The target is a PE domain-containing protein from Mycobacterium.

Target sequence: MNTVTCNHLRVRYPLGAGAAAGGMLIAVMSQLVVAPTARADDPISELLNNVQLVTEIGNSYLNAAAMDFSSGYLIPGTSAGLIGLDNVLIAPEENVLLDTVDALTNTPVHAVIGFEPISGPTDWASALVQIQGFTDAANVDFTQAANFMTAGDFPAAELLDIEGFNALWVEAPNAAILGLVESSLGF

Starting binder sequence: SKKLKGFIPRQRPVIEWLKEKAEGNPDKKDFVPILEYLEDFLDFLEDIADFLEDNGLDFFDDL

Predicted starting complex, target first:
């Protein structure tokens, strides 16, 4: 029986609940890890390690963003903050999904999925170019995922579907936000 | 727009298939609670997509 019985705390993931979502995922997996055998080939321990890694990376970027904002560096702060949130809110679930596919199909573990700073746009016009580039990359990934699905290579299909999602729904929005911030600052 | 909604519908059958494989293998039944958590995460993403559509923020449909 969970100690939280109020409907407010268990209804769903509210908007800003990403850090809480990562914590709940770690708690669930920690209950399922076979203690004393935290070996590299234990699939659930590996999922936990990957979630912890991207969460730590994300928190490091959030701390850097806080320092940049407090120093008045709005562009670097925004960039680091977006990457921090992406690694705390999105990457954990993506790693768990892909690693679960790998474990249940007896496929070798893929490299850890994470988000890194890229050369951001310098103005709104360059942001639109980057957004189009990310959209084009996502469409390539989705097409390749469909081809792998048809071929029965489900782990490859899932990886490409996740990469396409990241390009369209994480990287393109990041570029849009940075472009808007830069546009607002260029008198 | 097929953006988040297209991705989410494609993931639900994958998760259901994975649950069947995990339940059919005694050594992998511990994956079932993890997969149920991922279904909840997909519900959260669907709520985000619905919020964006309801508020006219389905911005990337036009790009």

All structures and outcomes here are computed rather than measured, so every statement about binding is a prediction.

## Candidate 1: Val14Ile

Q: Binder Val14, in helix 1, only grazes target Val101 and Glu158. What does Val14Ile do?

A: It is predicted to be neutral and is not kept. Ile14 reaches target Met149, but the extra methyl group apparently adds little.

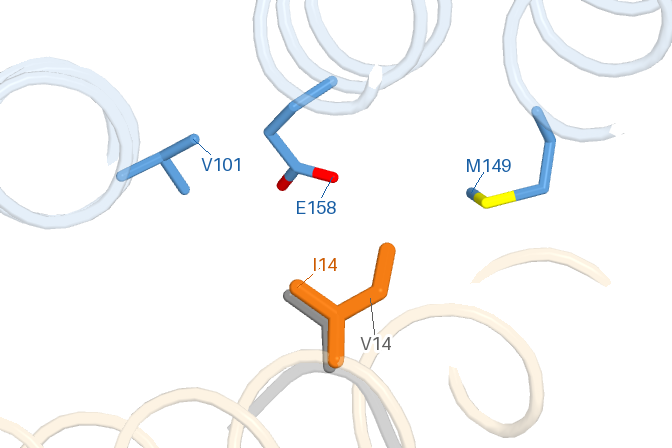
Val14Ile near target Val101, Met149 and Glu158, with the old side chain gray, the new one orange and target residues blue. Each close-up shows one of several predicted models, with close polar atoms joined by dashes; a bond that most other predictions lack is treated as absent in the text.

## Candidate 2: Leu18Gln

Q: Binder Leu18, also in helix 1, rests against target Val101 and Leu104. How does Leu18Gln fare?

A: It underperforms in silico, so Leu18 stays. No reliable bound structure emerges, but a polar amide probably suits this hydrophobic patch poorly.

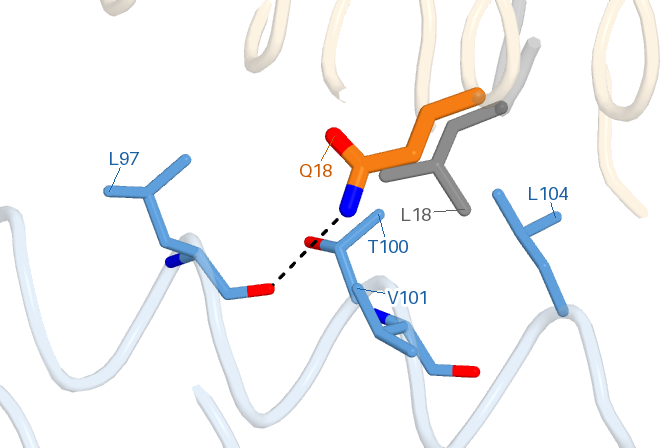
Leu18Gln near target Leu97, Thr100, Val101 and Leu104.

## Candidate 3: Asp61Glu

Q: Binder Asp61, in helix 3, has no consistent contact with the target. What follows from Asp61Glu?

A: The modelled interface improves, making this the best design so far. Glu61 lies against target Trp169, as do binder Leu52 and Phe60. The charge is unchanged, so the longer reach probably matters.

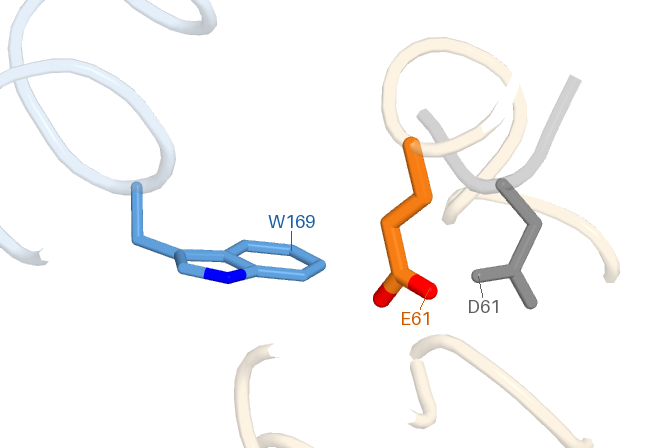
Asp61Glu beside target Trp169.

## Candidate 4: Phe31Trp

Q: Binder Phe31, in helix 2, nestles among target Pro43, Ile44, Thr100, Ala103 and Leu104. What happens with Phe31Trp?

A: The substitution is predicted to be strongly deleterious and is dropped. The binder cannot be placed with confidence; the larger indole may fit this pocket badly.

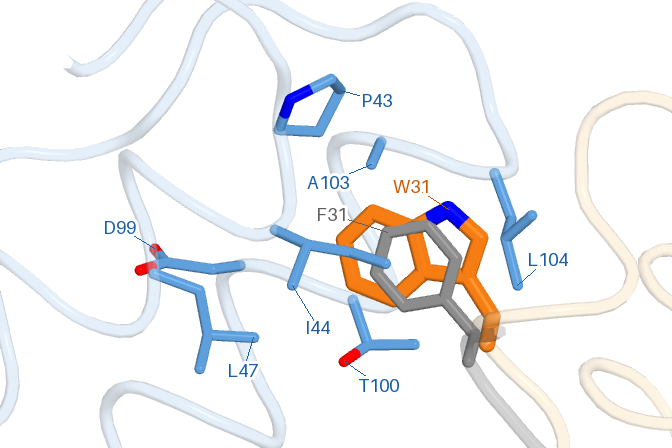
Phe31Trp among target Pro43, Ile44, Leu47, Asp99, Thr100, Ala103 and Leu104.

## Candidate 5: Ile48Val

Q: Binder Ile48, in helix 2, has no regular target partner. What is the effect of Ile48Val?

A: It is predicted to be harmless but no better, and Ile48 remains. Valine finds no partner either, which likely explains the indifference.

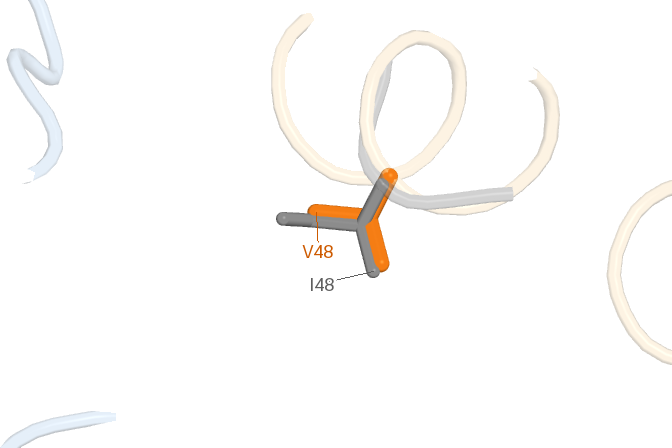
Ile48Val, with no target residue close enough to draw.

## Candidate 6: Glu61Tyr

Q: Binder Glu61 touches target Trp169. How does Glu61Tyr compare?

A: It is expected to hurt, so Glu61 stays. Tyr61 contacts target Leu168 and Trp169 and hydrogen-bonds to the Leu168 backbone. However, binder Phe60 loses target Trp169 and binder Phe41 loses target Tyr13, which may outweigh the local gain.

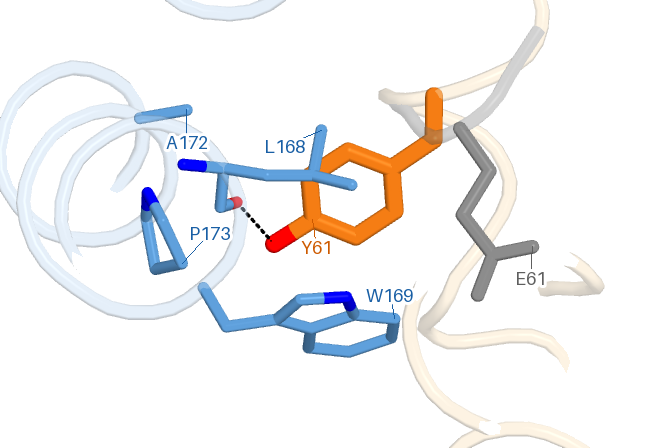
Glu61Tyr near target Leu168, Trp169, Ala172 and Pro173.

## Candidate 7: Gln11Asp

Q: Binder Gln11, in helix 1, hydrogen-bonds to target Asp161. What does Gln11Asp bring?

A: The modelled interface deteriorates sharply, and the substitution is discarded. There is no dependable structure to inspect, but repulsion from the acidic target residues Glu158 and Asp161 is a likely cause.

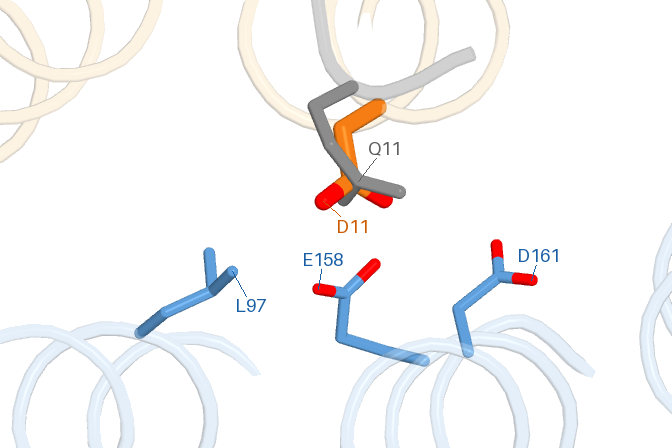
Gln11Asp near target Leu97, Glu158 and Asp161.

## Candidate 8: Phe60Asp

Q: Binder Phe60, in helix 3, sits against target Ile131, Trp169 and Pro173. What comes of Phe60Asp?

A: This candidate underperforms in silico and is set aside. Asp60 makes no lasting contact, and several other binder residues lose theirs, although binder Phe59 picks up target Trp169. A small charged group presumably cannot replace a ring on this nonpolar surface.

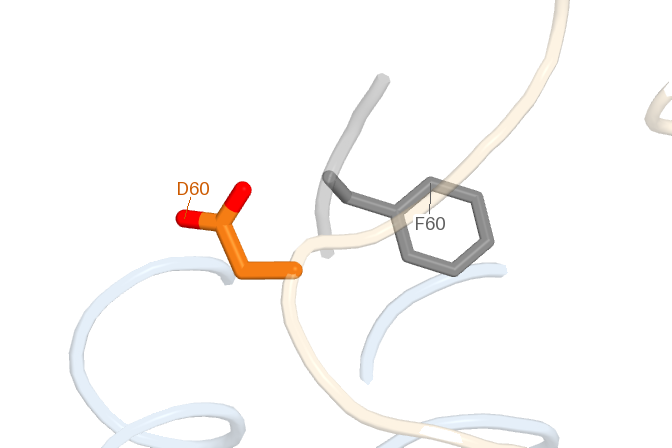
Phe60Asp, with the previous binder overlaid on the candidate's pose and no target residue close enough to draw.

## Candidate 9: Ala22Gln

Q: Binder Ala22, in helix 1, touches target Leu104. What is predicted for Ala22Gln?

A: The effect is neutral in the model, and Ala22 is retained. Gln22 still touches target Leu104, suggesting room here for a longer, polar side chain.

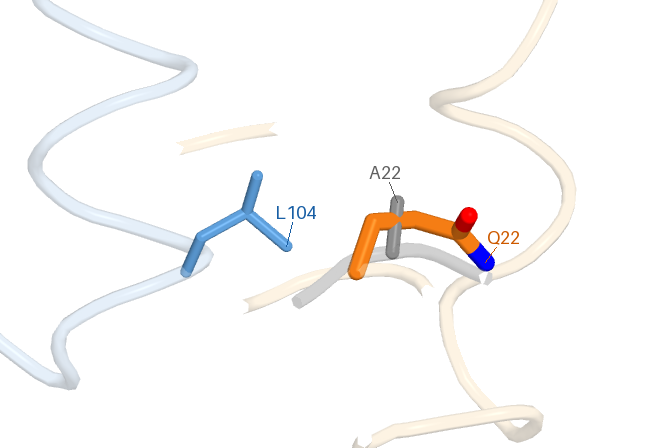
Ala22Gln beside target Leu104.

## Candidate 10: Pro13Ile

Q: Binder Pro13, in helix 1, makes no persistent target contact. How does Pro13Ile perform?

A: It is predicted to be beneficial and joins Glu61 in the best design so far. Ile13 packs against target Met149 and Phe154, and binder Arg10 and Val14 also gain Met149. Covering this hydrophobic patch probably helps, and removing proline may steady the helix.

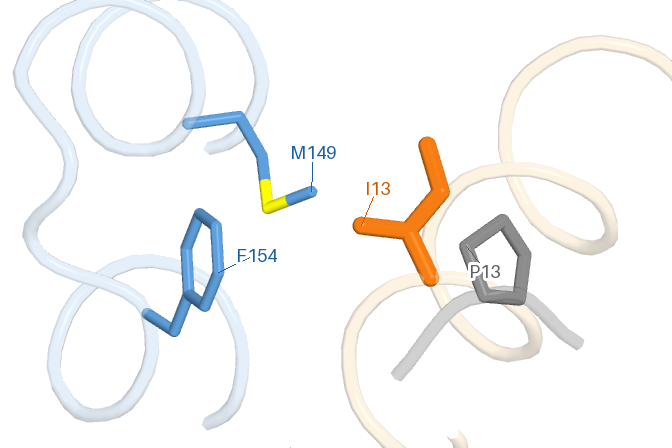
Pro13Ile beside target Met149 and Phe154.

## Candidate 11: Tyr37Phe

Q: Binder Tyr37, in helix 2, contacts target Leu25 and Glu93 and hydrogen-bonds to the latter. What does Tyr37Phe change?

A: The modelled interface is about as good as before, and Tyr37 stays. Phe37 gives up target Glu93 and leans on Met24 and Leu25, so the hydrogen bond seems dispensable.

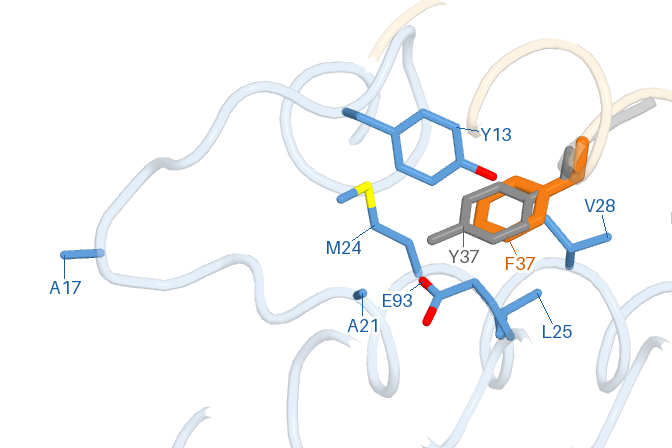
Tyr37Phe near target Tyr13, Ala17, Ala21, Met24, Leu25, Val28 and Glu93.

## Candidate 12: Asp40Ile

Q: Binder Asp40, in helix 2, does not regularly meet the target. What results from Asp40Ile?

A: Predicted to be neutral, it is not carried forward. Ile40 also lacks a consistent partner, so its hydrophobic surface apparently goes unused.

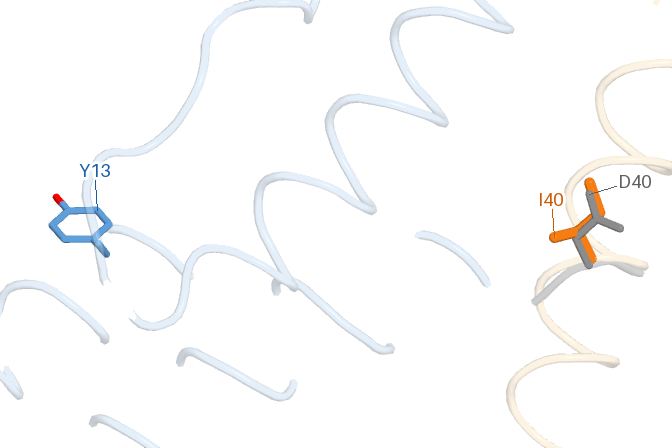
Asp40Ile near target Tyr13.

## Candidate 13: Gln11Ser

Q: Binder Gln11 now hydrogen-bonds to target Glu158 and Asp161. How does Gln11Ser turn out?

A: It outperforms the best design so far in silico and takes its place. Ser11 keeps only the bond to Glu158. Binder Leu4 gains target Leu168 and a backbone hydrogen bond with Trp169, while other contacts lapse, including that of binder Glu61 with Trp169. A small, uncharged donor may let helix 1 settle more favorably without the repulsion suspected for aspartate.

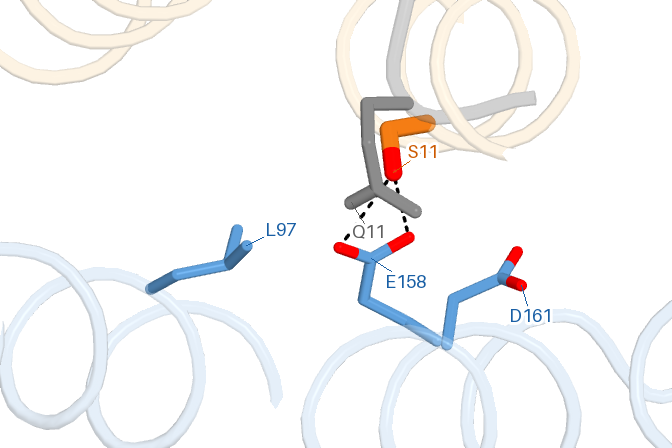
Gln11Ser near target Leu97, Glu158 and Asp161.

## Candidate 14: Phe31Trp

Q: Binder Phe31 contacts target Pro43, Ile44, Leu47, Thr100, Ala103 and Leu104. What does Phe31Trp do with Ile13 and Ser11 in place?

A: Again it is predicted to be very harmful, and Phe31 stays. Trp31 touches the same target residues, so local contacts do not explain the drop. Binder Leu4 loses its recent gains, hinting that the bulkier ring shifts the binder.

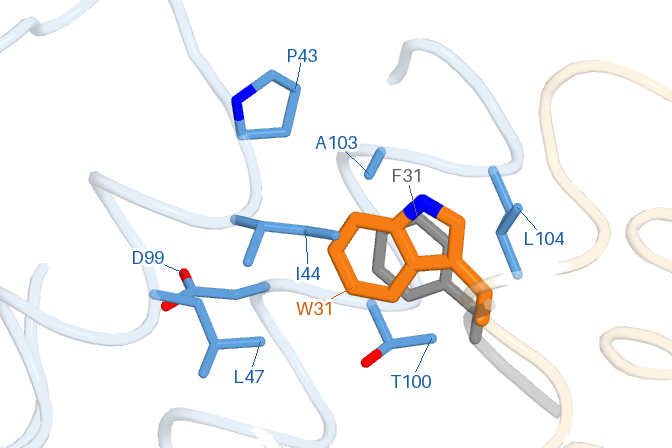
Phe31Trp among target Pro43, Ile44, Leu47, Asp99, Thr100, Ala103 and Leu104.

## Candidate 15: Lys5Arg

Q: Binder Lys5, early in helix 1, has no stable target contact. What is expected of Lys5Arg?

A: It is expected neither to help nor to hurt, and is left out. Arg5 keeps the charge and likewise finds no partner; a few contacts gained elsewhere make no evident difference.

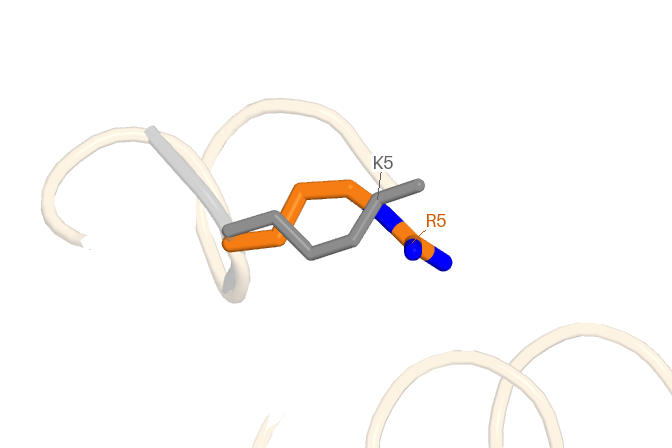
Lys5Arg, with no target residue close enough to draw.

## Candidate 16: Trp17Val

Q: Binder Trp17, in helix 1, lies across target Thr105, Phe154 and Pro155. How does Trp17Val do?

A: The candidate underperforms badly in silico, so Trp17 is kept. Val17 reaches only target Phe154, and binder Leu4 loses its hold on target Leu168 and Trp169. Valine is probably too small to span the patch, and it favors helices less.

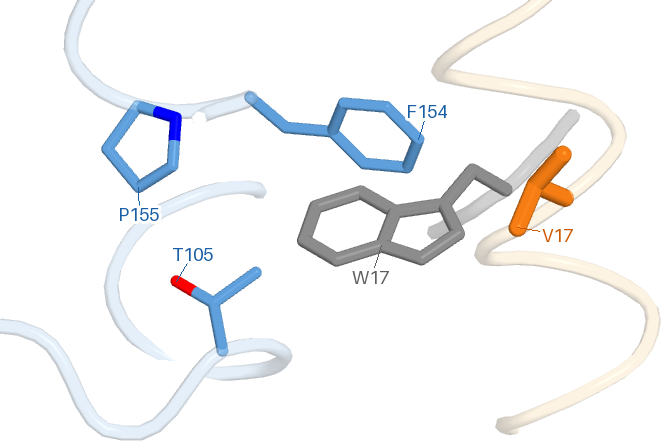
Trp17Val near target Thr105, Phe154 and Pro155.

## What this target wants

The best design overall is candidate 13, which carries Asp61Glu, Pro13Ile and Gln11Ser and far outperforms the starting binder in silico.

Final binder sequence: SKKLKGFIPRSRIVIEWLKEKAEGNPDKKDFVPILEYLEDFLDFLEDIADFLEDNGLDFFEDL

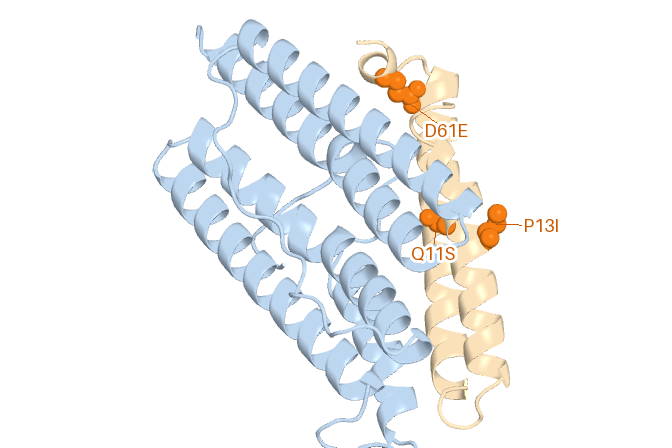
The final complex, with the target pale blue, the binder pale orange and the side chains that differ from the start as orange spheres.

The predictions favor a largely hydrophobic interface with well-matched side chains. In binder helix 1, they favor isoleucine at 13 against target Met149 and Phe154, a broad aromatic at 17 across target Thr105, Phe154 and Pro155, and leucine at 18 against target Val101 and Leu104. Binder position 11 does best with a small, neutral hydrogen-bond donor facing target Glu158. Nearby, binder Arg10 forms a modelled salt bridge with target Asp161, though it was never varied.

In helix 2, binder position 31 favors phenylalanine in the pocket around target Ile44, Thr100 and Leu104, while 37 accepts tyrosine or phenylalanine. In helix 3, the predictions favor phenylalanine at 60, near target Ile131 and Pro173, and glutamate over aspartate or tyrosine at 61. The substitutions tried at binder positions 5, 14, 22, 40 and 48 matter little.

The models argue against a negative charge at binder position 11, a small side chain at 17, polar replacements at 18 or 60, and enlarging 31 to tryptophan.